Substitutions in a nanobody against RsfS

The starting design was a nanobody modelled with all three CDR loops against its target, the ribosomal silencing factor RsfS from Chlorobiaceae.

Target: MPAKKKETAAAPKKAPAEKAAPKKAAPVKVAAKRAPAKKAAVREVDVAELLARRAAELTLEKKCEEVRILDVRALTTMTDFFVIVTADSDRKARAAADHVLEALREDGERPLNIEGMETMRWILLDYVDVVVHIFMPEDRRFYDLESLWSDAAVTTVS

Starting nanobody: EVQLLESGGGLVQPGGSLRLSCAASGRIEEMLKLAWFRQAPGKERELVSEITKGGNTTYADSVKGRFTISRDNSKNTLYLQMNSLKPEDTAVYYCNAKDPGLFPPIDYWGQGTLVTVSS

Here is the predicted structure of the unmutated complex.
Amino acid sequence: MPAKKKETAAAPKKAPAEKAAPKKAAPVKVAAKRAPAKKAAVREVDVAELLARRAAELTLEKKCEEVRILDVRALTTMTDFFVIVTADSDRKARAAADHVLEALREDGERPLNIEGMETMRWILLDYVDVVVHIFMPEDRRFYDLESLWSDAAVTTVS
Amino acid sequence: EVQLLESGGGLVQPGGSLRLSCAASGRIEEMLKLAWFRQAPGKERELVSEITKGGNTTYADSVKGRFTISRDNSKNTLYLQMNSLKPEDTAVYYCNAKDPGLFPPIDYWGQGTLVTVSS
């Protein structure tokens, strides 16, 4: 009888029955960046960093918890920062997402993509250089993006 | 697409050592994480060790102090030094790389190399 630890990826070679990552109605795709021409020069205040801080602060205004910014500029070309927060109810999650969307629109920022608004368990707001993740507590622990991106410099916003 | 090819497996007596290599067709320094997994007959695949882009390593409890993961970016190769081998280390060992160029990151897997620890 096979007793196995889960550690899976989509479409591996023909290893014995791999467990796929469990899914909830979570976002399945973020727009892939083609080889961007952006330079990794981060010696000065970055516009993306300011946007990440702004988004994080907006979620805090709606009482989101464990508000963190992950600096992934050295790790991927897909985006510059993740903003990861916890909202402990559907209503709080919706309020936080709506607040971020509205406030950033007034600032002239529109998201490229929005995922997860129908379930409120994992909402993703893709502002290209910043991706905002609003999680219910259980979903945040399950997907554990912070462990996946453990090399990222983390800022806690309070 | 990145191709991964493991080598260095074989038959070894308990207490012995082996060094596994994983040659990559793409630049391993760009990967978010590199890892070794193993799968013993009738068991699920399990994480043995991983090394992050920044060089941080982790090990399964069953191999701590005996196994060492390392990489050589110039040779595009990931290694697993396995010392003090035990019969329970018998498994097919797989190389894994997580490419951060997509979200969620994509896993690449090697074909595996068999390690048999037998008295």

In sequential numbering, binder L32 and K33 in CDR1 met the target around L148, while CDR2 hydrogen-bonded to target D151. In CDR3, F103 lay against target strand residues F82, W122 and H133. All structures and binding effects here, however plausible, are predictions rather than measurements. Each trial altered the parent, the best nanobody so far.

Trial 1, L32F, replaced a leucine touching target L75, L148 and W149. The short version: likely much worse binding. No reliable pose emerged, perhaps because the ring was too bulky.

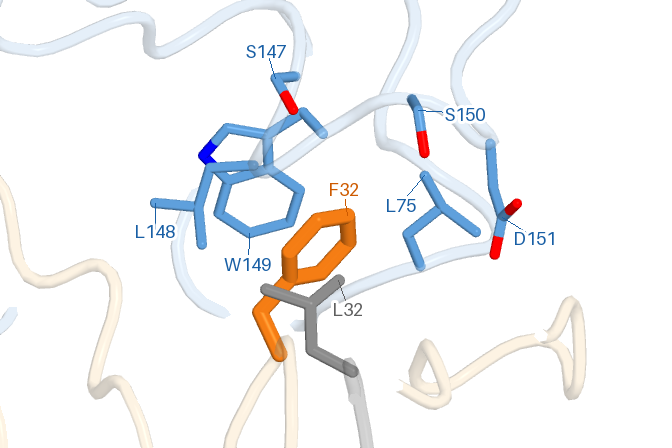
L32F, old side chain gray and new orange, with target residues including L75, L148 and W149 in blue. The close-ups each come from a single predicted structure, whose polar contacts are dashed; the discussion ignores those that don't recur across predictions.

Trial 2, G54L, replaced a glycine whose backbone hydrogen-bonded to target D151. Predicted recognition was better, and this variant became the parent. In a shifted pose, leucine kept that bond and rested against target L75 and D151, plausibly burying surface that glycine left open.

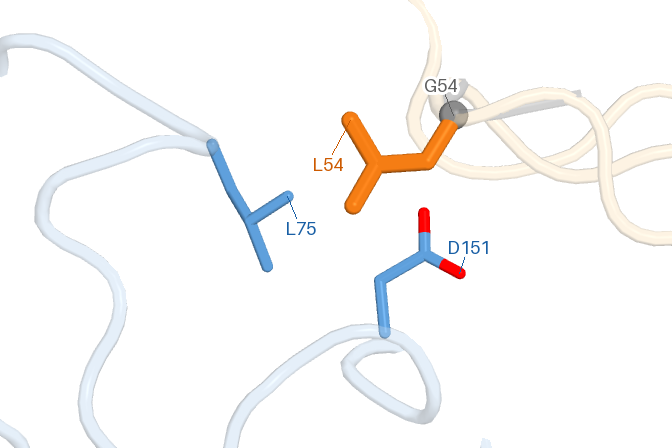
G54L near target L75 and D151, with the old binder laid onto the new pose.

Trial 3, T52S, trimmed a threonine that touched and hydrogen-bonded to target D151. Computed affinity seemed about the same, so the parent stayed. Serine kept the bond, suggesting that the methyl group was dispensable.

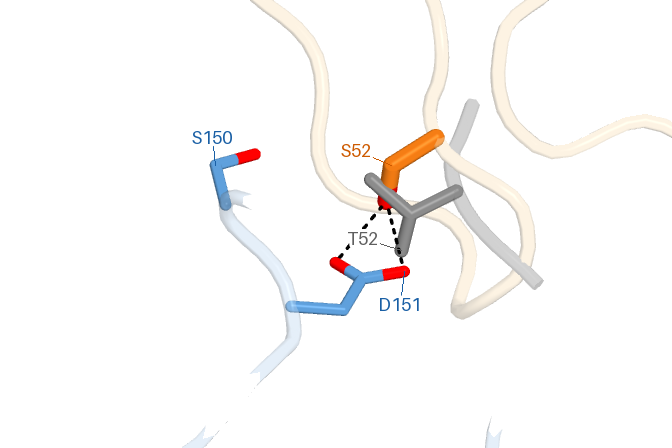
T52S beside target S150 and D151.

Trial 4 repeated L32F, with the leucine now touching target L148 and W149. In short, binding was likely worse. The ring also reached target L75 and D151, but the pose moved, so extra contact may have cost a comfortable fit.

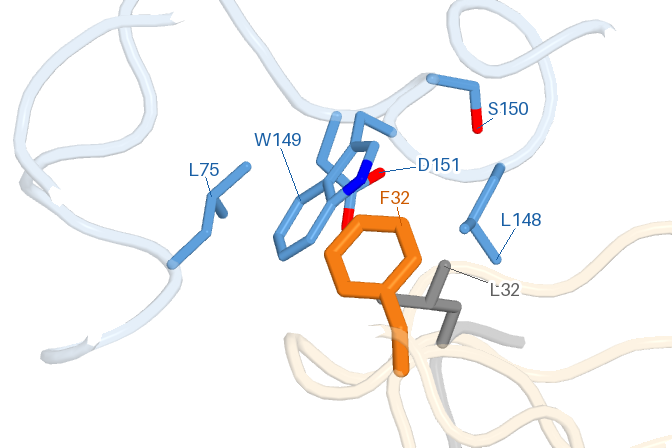
L32F among target L75, L148, W149 and D151.

Trial 5, D99E/F103G, changed an aspartate without lasting contacts and a phenylalanine against target A17, F82, L124 and H133. Predicted recognition was far better, and both substitutions were carried forward. E99 found no stable partner and G103 only grazed the target, but binder P100 gained target M78, and binder L102 formed a backbone hydrogen bond to target H133. Removing the ring may have let CDR3 settle against the strand, though neither substitution was tested alone.

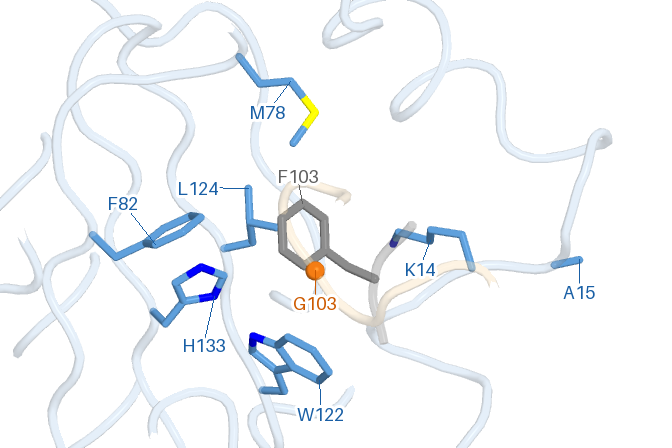
F103G near target F82, W122, L124 and H133.

Trial 6, K53V/G101M, replaced a lysine against target L75 and a glycine skimming target M78, F82 and W149. Modelled affinity appeared about level with the parent's, and neither was kept. Valine retained L75 and methionine reached target A15 and P16, with no evident net benefit.

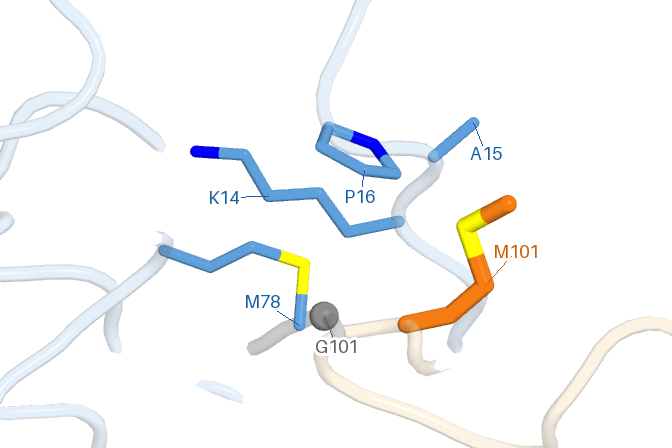
G101M near target A15, P16 and M78.

Trial 7, G103D, changed the glycine that brushed target W122, L124, H133 and L145. The short version: likely far worse binding. There was no dependable pose; a charge may be costly beside this largely nonpolar patch.

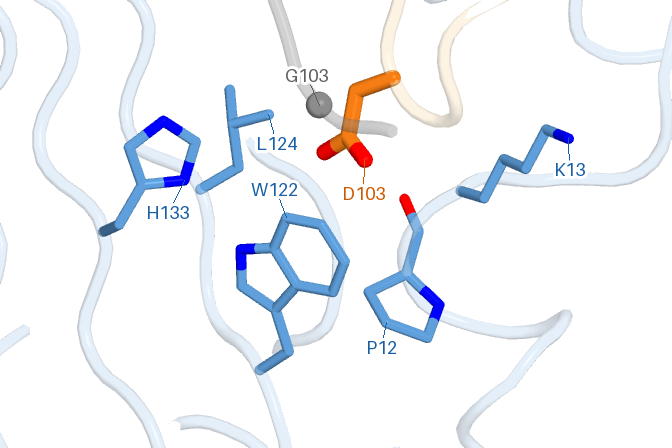
G103D laid onto the earlier pose, near target W122, L124 and H133.

Trial 8, K53R/L54N, changed two residues touching target L75, the leucine also meeting D151. Predicted recognition was much poorer. Arginine hydrogen-bonded to the L75 backbone, while asparagine kept D151 but lost L75. Reduced nonpolar packing was a plausible cause.

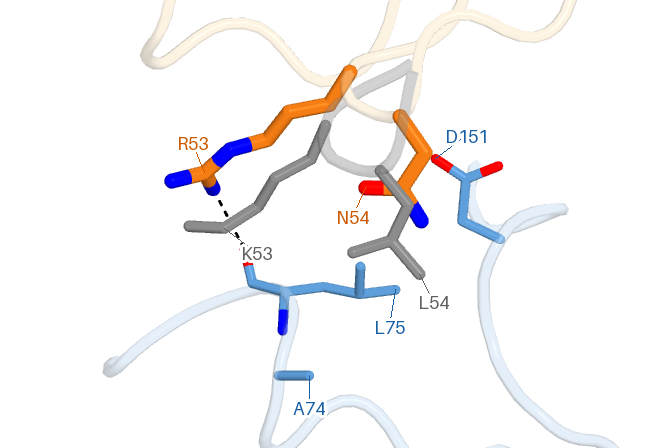
K53R/L54N beside target A74, L75 and D151.

Trial 9, G103P, returned to the glycine lightly touching target W122, L124, H133 and L145. Computed affinity fell far below the parent's. Proline pressed against target W122, H133, Y143 and L145, but binder L102 lost its bond to H133, and binder P100 lost target M78. The rigid ring probably disturbed the loop's seating.

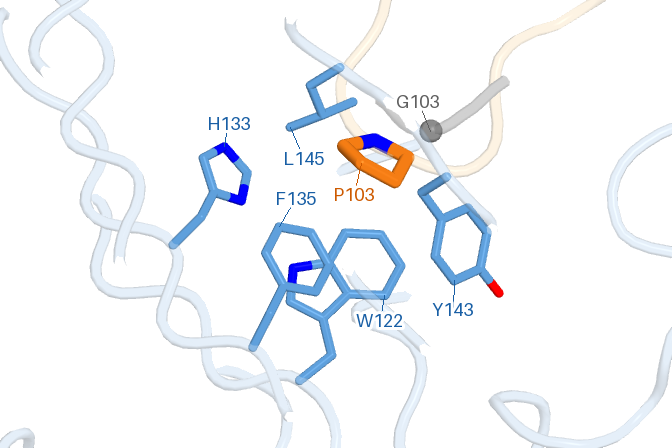
G103P among target W122, H133, Y143 and L145.

Trial 10, L54F/G103K, altered the leucine on target L75 and D151 and the glycine near target W122. Binding was likely far worse. Phenylalanine kept both neighbours but lost the backbone bond. Lysine met target A11, W122 and L124 and formed a salt bridge with E115, apparently too little to offset disruption at either site.

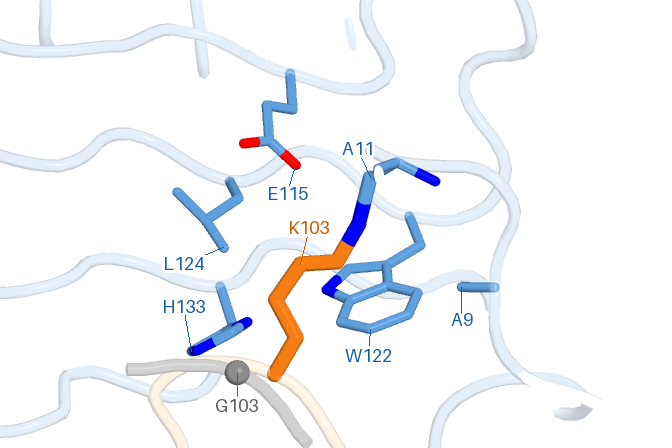
G103K near target A11, E115, W122 and L124.

Trial 11, L32I/K53R, changed the leucine on target L148 and W149 and the lysine on target L75. Predicted recognition was essentially intact, and the parent stayed. Isoleucine kept both contacts, and arginine again bonded to the L75 backbone. Its tolerance here pointed toward L54N as the problem in trial 8.

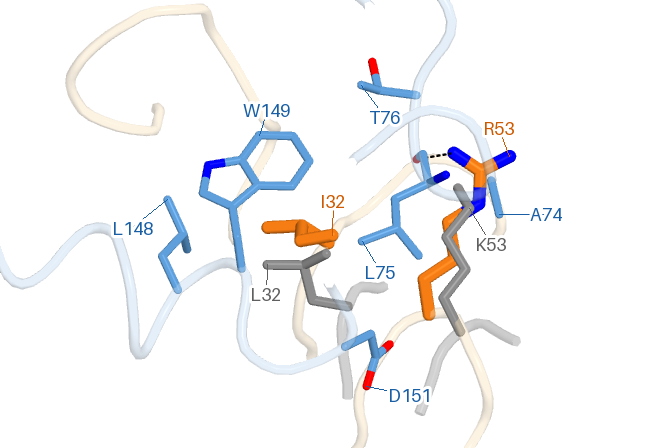
L32I/K53R near target L75, L148 and W149.

Trial 12, K33Y/P104I, replaced a lysine that bonded to the target's S147 backbone and touched L148, and a proline against target W122 and Y143. Modelled affinity was much lower. Tyrosine added hydrogen bonds to target L148 and S150, and isoleucine kept proline's partners. However, binder L32 lost target L148 and binder P100 lost target M78, suggesting that the shift spoiled surrounding packing.

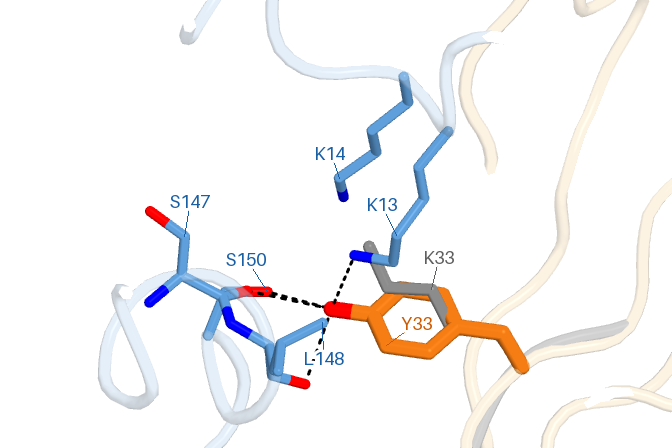
K33Y near target S147, L148 and S150, with the old binder laid onto the new pose.

Trial 13, K33E/G101I, changed that same lysine and the glycine skimming target M78, F82 and W149. The short version: likely far worse binding. Without a trustworthy pose, charge reversal and added bulk both remained possible causes.

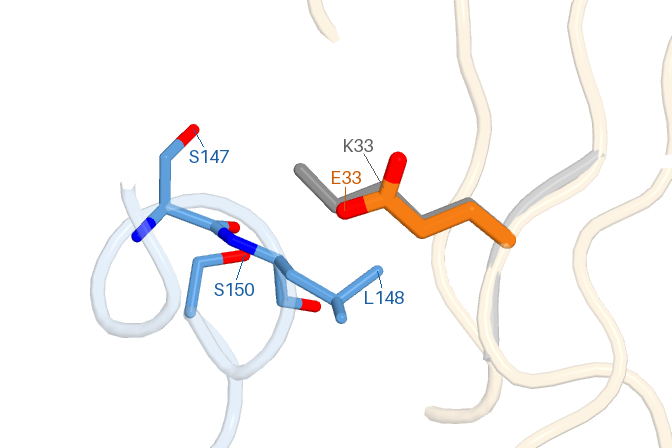
K33E laid onto the earlier pose, beside target S147, L148 and S150.

Trial 14, L32D, replaced the leucine against target L148 and W149. Predicted recognition was far poorer. The variant could not be placed reliably, consistent with those hydrophobic neighbours disfavoring a carboxylate.

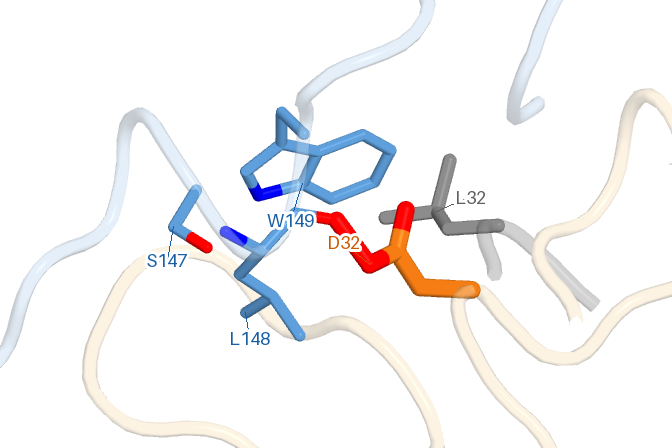
L32D near target S147, L148 and W149.

Trial 15, T52P/P104R, changed the threonine bonded to target D151 and the proline on target W122 and Y143. Computed affinity dropped sharply. Arginine kept those contacts and added target A11, but P52 scarcely reached D151, and binder N56 also lost its bond there. Proline's lack of a hydrogen-bond donor may have contributed.

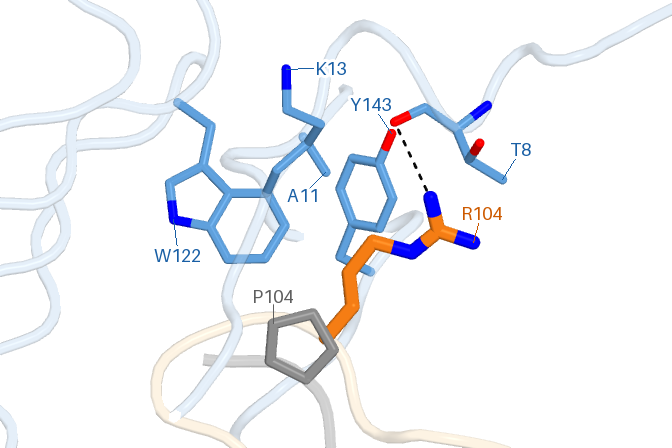
P104R near target A11, W122 and Y143.

Trial 16, L54T/G101V, altered the leucine on target L75 and D151 and the glycine grazing target M78, F82 and W149. In short, binding was likely much worse. Threonine bonded to D151 but gave up L75, valine made only glancing contacts, and binder P100 left M78. Either packing loss could have mattered.

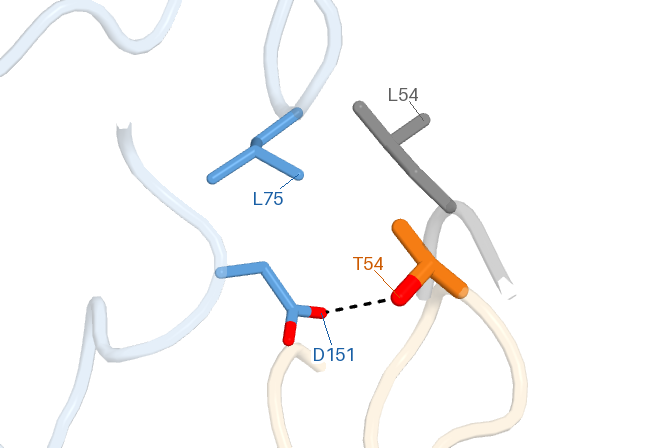
L54T beside target L75 and D151.

Trial 17, T52S/G101T, changed the threonine bonded to target D151 and that same glycine. Predicted recognition was better, making this the parent. Serine kept its bond, T101 rested against target K29, and binder K33 gained a hydrogen bond to target S150. Since T52S alone had been neutral, G101T was the likelier contributor, although that test used an earlier parent.

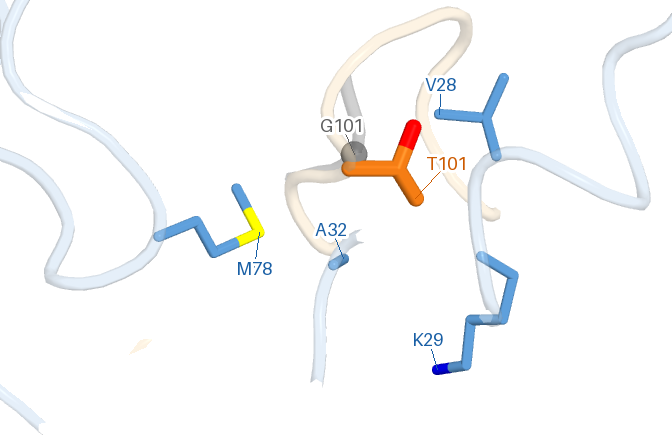
G101T near target K29 and M78, with the old binder laid onto the new pose.

Trial 18, S52N/L54R, replaced two residues bonded to target D151, the leucine also touching L75. Modelled affinity was far below the parent's. Asparagine kept a hydrogen bond, and arginine formed a salt bridge with D151. Yet binder positions 53 and 54 both left L75, and binder K33 lost target L148 and S150. The charge pair apparently could not repay those losses.

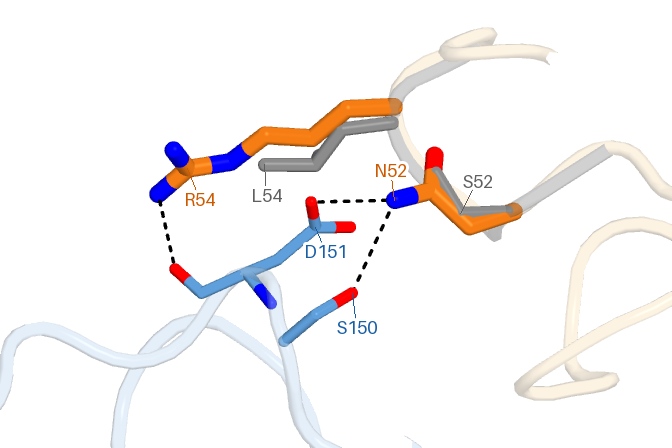
S52N/L54R near target S150 and D151, with the old binder laid onto the new pose.

The best design overall came from trial 17. It carried T52S/G54L/D99E/G101T/F103G and was predicted to bind far better than the start.

Final nanobody: EVQLLESGGGLVQPGGSLRLSCAASGRIEEMLKLAWFRQAPGKERELVSEISKLGNTTYADSVKGRFTISRDNSKNTLYLQMNSLKPEDTAVYYCNAKEPTLGPPIDYWGQGTLVTVSS

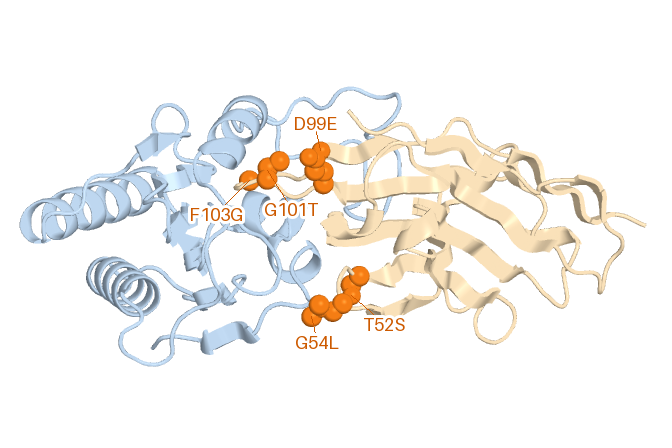
The final complex, target pale blue and binder pale orange, with side chains that differ from the start as orange spheres.

The predictions favored a branched aliphatic side chain at binder position 32, against target L148 and W149, and retention of K33 beside target S147 and S150. In CDR2, they favored a small hydroxyl residue at 52 to bond with target D151, and leucine at 54 to cover target L75 while keeping its backbone bond. Binder position 53 seemed more forgiving.

In CDR3, they favored threonine at 101 and glycine at 103, with binder P100 on target M78 and W149, and binder L102 on target M78, T79, F82 and V131, its backbone bonded to H133. They disfavored phenylalanine or aspartate at binder position 32, aspartate or proline at 103 and, judging only from paired substitutions, polar residues at 54. New hydrogen bonds and salt bridges brought no predicted gain when the surrounding packing was lost.